# Replacements in a minibinder against a bacterial RidA family protein

Target, a bacterial RidA family protein: MKVYNSQKAPEAIGPYVQAIAANGNLYLSGVLGIDRSTGKMAGESTEEQAKQIFKNIEYVLAEAGLTLNHVIKTTIFLTTMDDFQTVNQVYGANFSSHKPARSCIAVSALPLNAKVEIELIAELV

Starting binder: SQREIDQGYREKAVKAYNEFLEAARLFNQGKLSFEEAVGYKLAFMKRVQEVYENTADKDILEEASAMANKASIIMIAAKKKNNQ

Co-folded model of the target and the binder:
């Protein structure tokens, strides 16, 4: 199994890695909208957080030579379904031609009072 | 200056992208193996990583991402062709 780490994505602080490859797939930890350069959430709005999440995902995927076009499954965690439309617009802009399988659910809380978190699985080249 | 540094990273990524495009063309002609074409894609993606890590210019970041997306689409199609 191979571990991948981007210095531009949120640092893995804890008993997890940003991404790990096994059996032809890459598995990403849930990604928050943290801007690594500040160490803080990119903004308070769900839209700002979602946009930063996709940048962070691109950074991690690039470590394995991948882009969003290799993604096969996503899971979107929200703290309220009121945010679904906003997140769906950002998500759709990033998966405009290639569309992975998707789950979207609302949970009681996310780390650091985040409004959105996204995890994904990608297929290796 | 930071502007010149950013442009240097951009130019390296563009050069590697063009080398990858040529490798993909040769693969489609049967003149390069799939594994060799993957090697060019990974070399290009290393330059994309360097742009992400070393530049803050929004236009350069977006350009690198666009090239990376196109390279991936090309290699996804190449992988399907290679698998028959």
């Amino acid at each position: 199994m191979k571990v991948y780490n981007s210095q531009k994505a949120p640092e893995a602080i804890g008993p997890y890695v940003q991404a790990i490859a096994a059996n032809g797939n890459l598995y990403l930890s849930g990604v928050l909208g943290i801007d690594r350069s500040t160490g803080k959430m990119a903004g308070e709005s769900t839209e700002e957080q979602a946009k930063q999440i996709f940048k962070n995902i691109e950074y991690v995927l690039a470590e394995a030579g991948l882009t969003l076009n290799h993604v096969i499954k996503t899971t979107i965690f929200l703290t309220t379904m009121d945010d679904f439309q906003t997140v769906n617009q950002v998500y759709g802009a990033n998966f405009s031609s290639h569309k992975p399988a998707r789950s979207c659910i609302a949970v009681s809380a996310l780390p650091l009072n985040a409004k959105v978190e996204i995890e994904l699985i990608a297929e290796l080249v | 200056s930071q502007r010149e540094i950013d442009q240097g990273y951009r130019e390296k990524a563009v050069k590697a992208y063009n080398e990858f495009l040529e490798a993909a063309r040769l693969f489609n002609q049967g003149k390069l193996s799939f594994e060799e074409a993957v090697g060019y894609k990974l070399a290009f993606m290393k330059r994309v990583q360097e742009v992400y890590e070393n530049t803050a210019d929004k236009d350069i970041l977006e350009e690198a991402s666009a090239m990376a997306n196109k390279a991936s689409i090309i290699m996804i199609a190449a992988k399907k062709k290679n698998n028959q």

All structures and binding effects described here are computed rather than measured.

## S72->N

Q: Is the S72->N variant predicted to bind better than the starting binder, which serves as the first working design?

A: No, it is predicted to be far poorer. S72, on binder helix 3, hydrogen-bonds to target T67 and rests against T67 and H70. With asparagine, the binder cannot be placed reliably, suggesting that the larger amide does not fit this snug polar site.

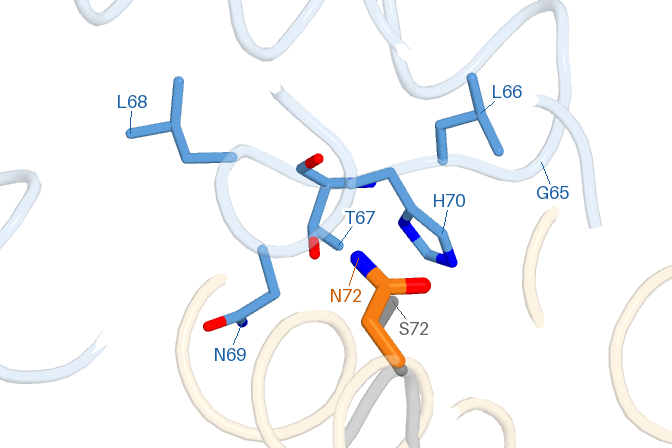
S72->N laid onto the earlier design's pose near target T67, N69 and H70, with the old side chain gray, the new one orange and target residues blue. These views use one predicted model apiece and draw its polar contacts as dashes; the text counts only contacts that most of the models share.

## I73->H

Q: Is I73->H expected to be favourable or unfavourable for binding?

A: Highly unfavourable in the prediction. I73, on binder helix 3, only grazes target N69, yet the histidine variant has no dependable bound structure. So slight a contact does not explain the loss.

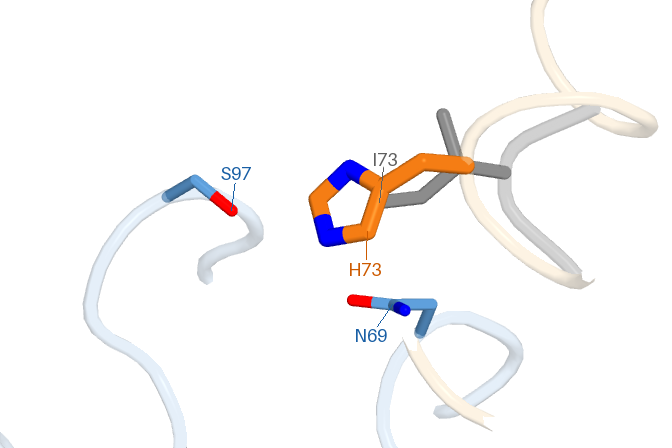
I73->H with target N69 and S97.

## Y52->L

Q: Which word fits the Y52->L variant's predicted binding, stronger or weaker?

A: Weaker, by a wide predicted margin. Y52, on binder helix 2, lies against target Y59 and A62 while its backbone hydrogen-bonds to target K8. Leucine leaves the binding arrangement uncertain, probably because it cannot match the broad surface of an aromatic ring.

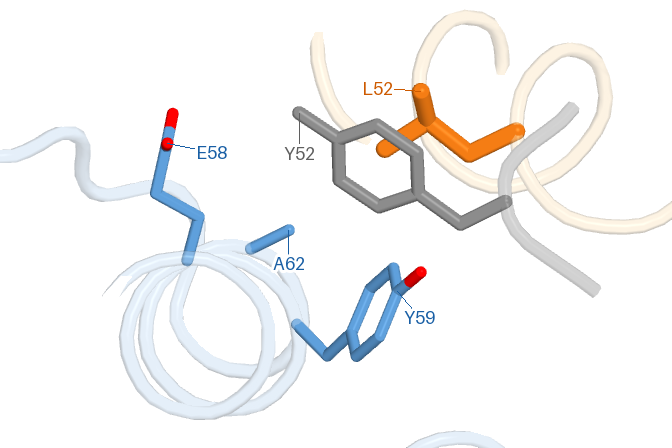
Y52->L with target E58, Y59 and A62.

## V38->L and M45->Y

Q: Could you say whether V38->L with M45->Y is a favourable change?

A: No, it is predicted to be very unfavourable. On binder helix 2, V38 meets target V125, and M45 covers target A62 and G65. The variant yields no trustworthy complex. A rigid tyrosine may crowd a surface that flexible methionine follows, but neither replacement is tested alone.

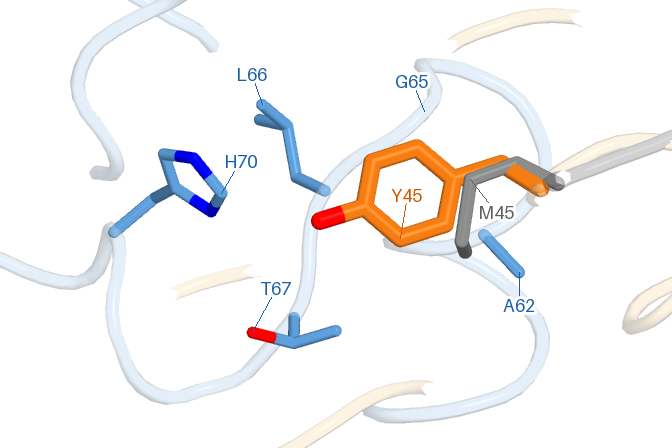
M45->Y laid onto the earlier design's pose near target A62, G65 and T67.

## I76->M

Q: What is the likely consequence of I76->M for target engagement?

A: Much weaker engagement is expected. I76, on binder helix 3, nestles against target N69 and H70, whereas the variant cannot be positioned with confidence. Methionine is also hydrophobic, so isoleucine's compact, branched shape may be what matters.

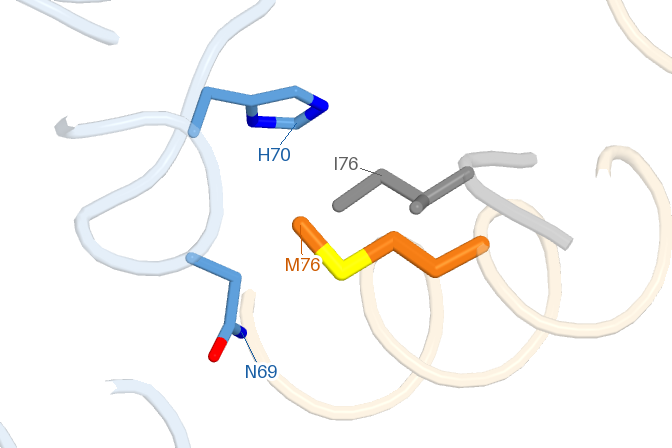
I76->M with target N69 and H70.

## I76->S

Q: Is the I76->S variant better than, worse than or the same as the working design?

A: Far worse, as computed. Again no reliable complex emerges. Small, polar serine presumably gives up the packing against target N69 and H70. Together with the methionine result, this suggests a need for nonpolar bulk of a particular shape. The starting binder remains the working design.

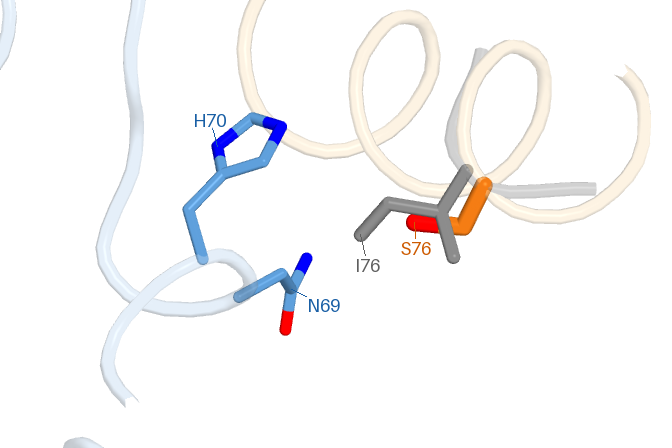
I76->S with target N69 and H70.

## V38->K

Q: Is the V38->K version a better binder than the working design?

A: Yes, it is predicted to be better, and it becomes the working design. Binder V38 offers target V125 only nonpolar contact. Lysine keeps that contact and adds a hydrogen bond to the V125 backbone. Its long carbon chain and terminal amine plausibly let it do both jobs.

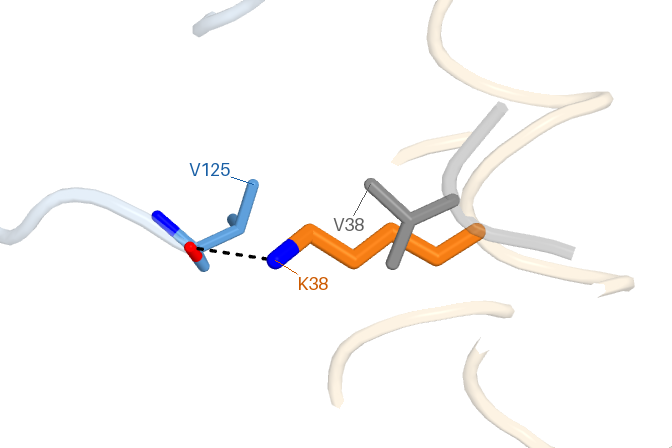
V38->K with target V125.

## K41->Y

Q: Is K41->Y favourable or unfavourable for binding?

A: Strongly favourable in the prediction, and it is carried forward. K41, on binder helix 2, hydrogen-bonds to the backbone of target G65. Tyrosine preserves that bond and also leans against target V125, so its ring probably adds useful buried surface. Elsewhere, hydrogen bonds appear from binder S72 to target N69 and from binder K79 to the backbone of target L124, suggesting a better seated interface.

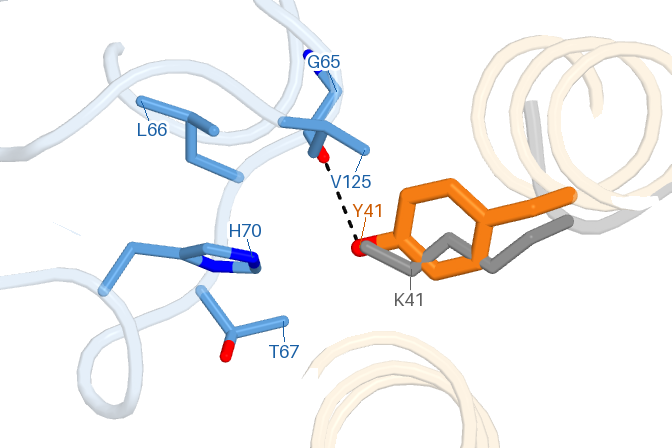
K41->Y with target G65, T67, H70 and V125.

## A68->H

Q: Is the A68->H variant's binding stronger or weaker?

A: Much weaker, as modelled, so alanine stays. A68, on binder helix 3, just brushes target T67, and histidine leaves the complex poorly defined. The likely reason is a gap that admits a methyl group but not a ring.

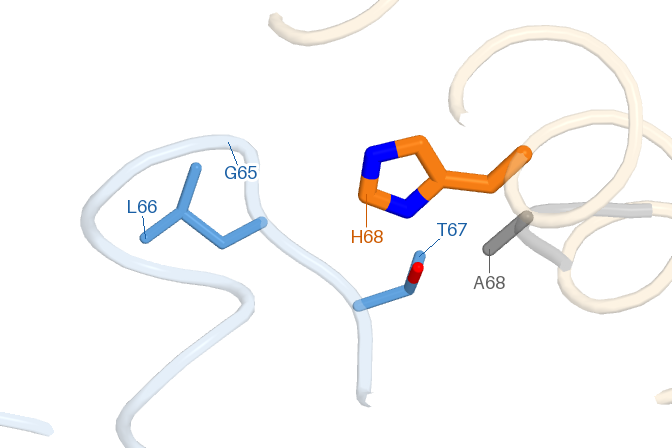
A68->H with target G65, L66 and T67.

## E53->R

Q: Would you call E53->R a favourable change for binding?

A: It is predicted to be neutral and is not kept. E53, on binder helix 2, touches target Q7 and hydrogen-bonds to its backbone, but sits near the similarly charged target E63. Arginine forms a salt bridge with E63 and gives up Q7. Binder Q49 also trades its hydrogen bond to E63 for one to the target A62 backbone, and binder N69 gains one to target N69. These gains and losses may cancel.

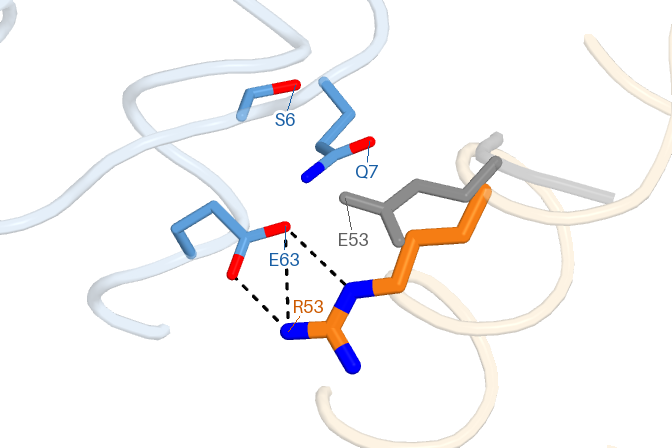
E53->R with target S6, Q7 and E63.

## N69->Q

Q: What would you predict for target engagement after the binder replacement N69->Q?

A: Essentially no change is expected, so asparagine stays. This helix 3 residue hydrogen-bonds to target N69 through its own backbone, and glutamine does the same. A main-chain contact is probably indifferent to a slightly longer side chain.

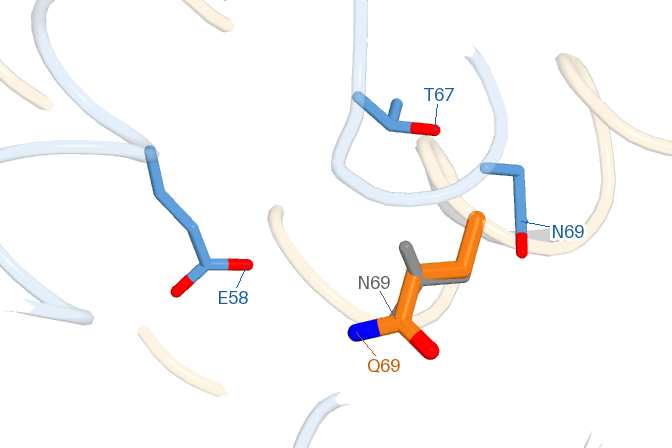
Binder N69->Q with target E58, T67 and N69.

## Q49->N and K79->Y

Q: With Q49->N and K79->Y, is the variant better, worse or the same?

A: Worse in the prediction, so neither is kept. On binder helix 2, N49 retains glutamine's packing against target A62 and E63 and its hydrogen bond to E63. On helix 3, Y79 loses lysine's bond to the target L124 backbone and finds no lasting partner. Binder Y41 also loses contact with target V125, although binder M45 gains contact with target T67 and binder N69 a hydrogen bond to target N69. The losses point toward K79->Y, but no variant isolates it.

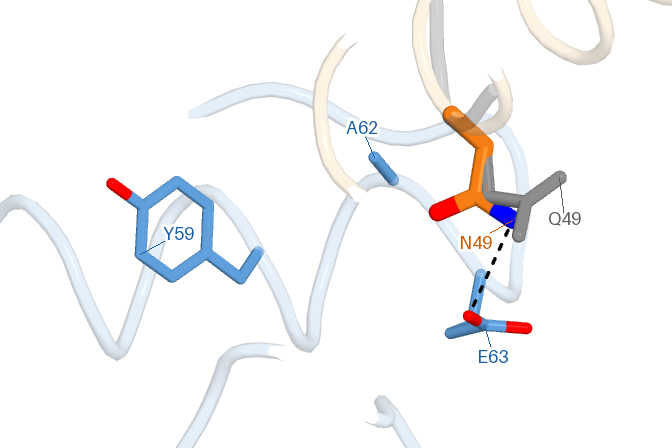
Q49->N with target Y59, A62 and E63.

## Y41->D and K79->H

Q: Do Y41->D and K79->H make a better binder than the working design?

A: No, the computed result is far poorer, and both are dropped. Neither new residue holds a target contact, so the bonds to the target G65 and L124 backbones disappear, along with the ring's packing against V125. Binder K38 and I76 lose packing against target V125 and H70, respectively, and binder Q49 shifts its hydrogen bonding to the backbone of target A62 and E63. Both replacements may be too short to reach their partners, though their effects cannot be separated.

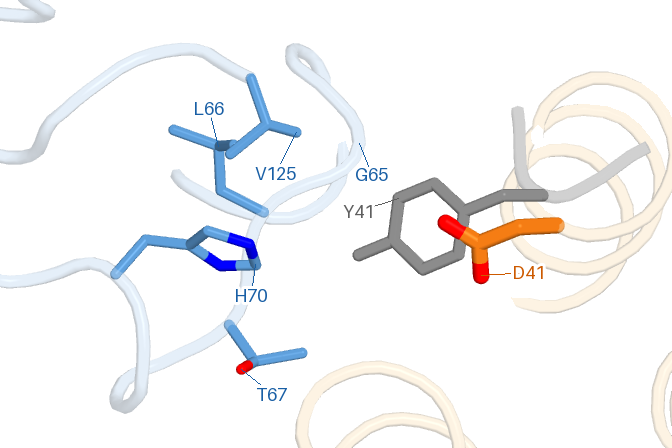
Y41->D with target G65, T67, H70 and V125.

## Q49->V

Q: Does Q49->V look favourable or unfavourable for binding?

A: Favourable, as modelled, and it joins the working design. Valine still sits against target A62 and E63 but lacks glutamine's hydrogen bond to E63, and binder E53 loses its contacts with target Q7. These changes alone do not explain the gain. Perhaps a compact nonpolar side chain is cheaper to bury than a flexible amide.

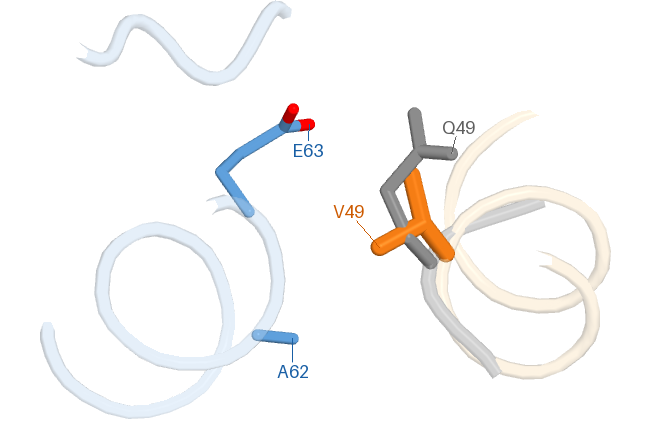
Q49->V with target A62 and E63.

## N54->H

Q: Which describes the N54->H variant's binding, stronger or weaker?

A: Neither; the predictions are about equal, and N54 stays. Neither residue at this position on binder helix 2 makes a persistent target contact, which probably explains the indifference.

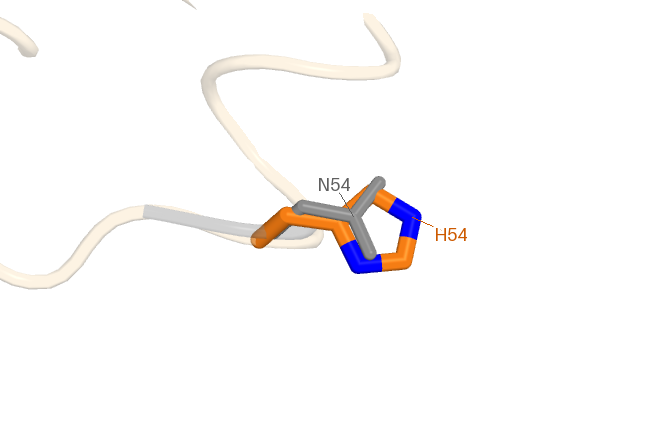
N54->H, with no target residue near enough to be drawn.

## T55->N

Q: Could you say whether T55->N is a favourable change?

A: It is computed to be neither favourable nor harmful, and is not kept. T55, in a binder loop, skims target K8, while N55 hydrogen-bonds to K8 through its own backbone. Such a peripheral bond may be worth little in competition with water.

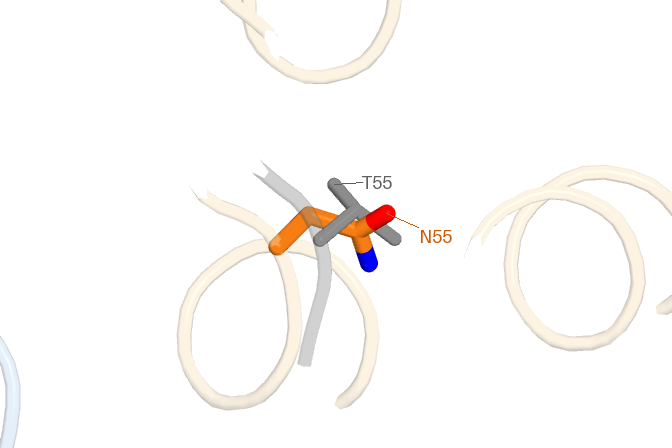
T55->N, with no target residue near enough to be drawn.

## L42->H

Q: What consequence should L42->H have for target engagement?

A: Probably none, according to the prediction, so leucine stays. L42, on binder helix 2, has only a glancing contact with target G65, whereas histidine rests against target V125. Binder K38 and Y41 already touch V125, so another neighbour may add little.

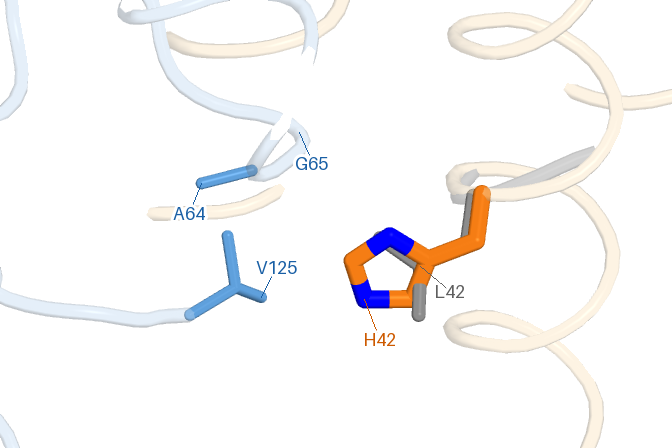
L42->H with target A64, G65 and V125.

## S65->K

Q: Compared with the working design, is the S65->K variant better, worse or the same?

A: About the same in the prediction, and serine is retained. S65, on binder helix 3, hydrogen-bonds to target E58. Lysine instead lies along E58 and forms a salt bridge with it. The cost of ordering and partly dehydrating a long charged side chain may offset the attraction.

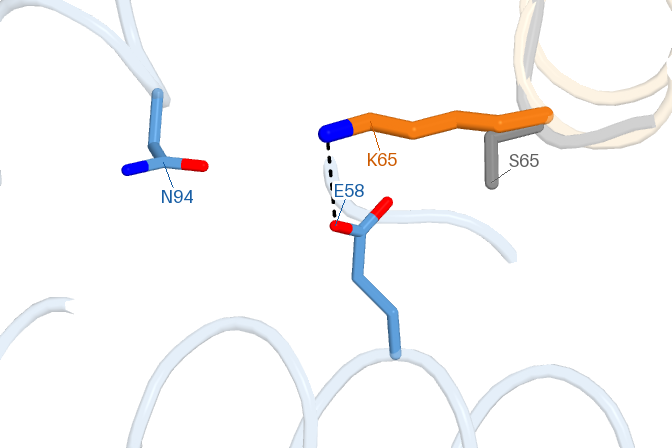
Binder S65->K with target E58 and N94.

## L61->E and M75->V

Q: Is the version with L61->E and M75->V a better binder than the working design?

A: Yes, it is predicted to be better, and both helix 3 replacements are kept. Binder L61 has no consistent target contact, whereas E61 presses against target Y59 and hydrogen-bonds to it. Binder V75 touches target V125 as methionine does, and binder S65 loses its bond to target E58. Pairing a carboxylate with the tyrosine hydroxyl is a plausible source of the gain, but neither replacement can be credited alone.

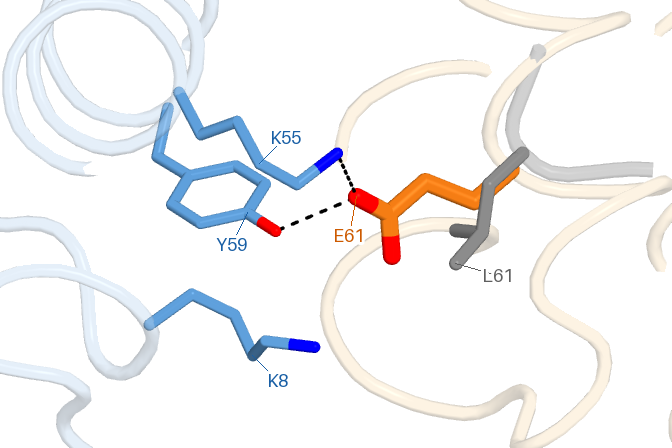
L61->E with target K8, K55 and Y59.

## V38->K, K41->Y, Q49->V, L61->E and M75->V together

The best design overall carries these replacements. It is predicted to bind far better than the starting binder, and its interface is modelled with confidence.

Final binder: SQREIDQGYREKAVKAYNEFLEAARLFNQGKLSFEEAKGYYLAFMKRVVEVYENTADKDIEEEASAMANKASIIVIAAKKKNNQ

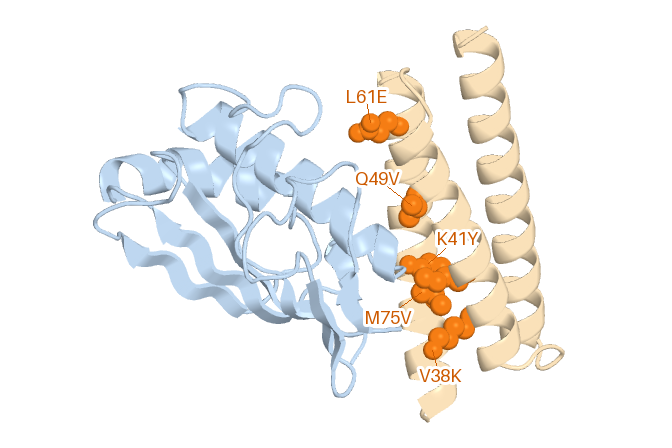
The final complex, with the target pale blue, the binder pale orange and side chains that differ from the start as orange spheres.

## What this target wants from a binder

Around target G65, L124 and V125, the predictions favour side chains that both pack and hydrogen-bond to the backbone: binder Y41 above all, along with K38 and K79. Binder V75 adds nonpolar contact there.

Along the target helix bearing Y59, A62 and E63, they favour flexible M45, compact V49 and aromatic Y52 on the binder. Binder E61 supplies a polar partner for Y59, though it is assessed only alongside V75. Near target T67, N69 and H70, they favour small side chains at binder A68 and S72 and branched nonpolar ones at I73 and I76.

The predictions argue against histidine at binder position 68 or 73, asparagine at 72, leucine at 52, and methionine or serine at 76. They also disfavour V38->L with M45->Y, and both pairs that remove K79. New salt bridges from binder position 53 or 65 bring no clear predicted benefit, so an added contact is not by itself a reason to expect stronger binding.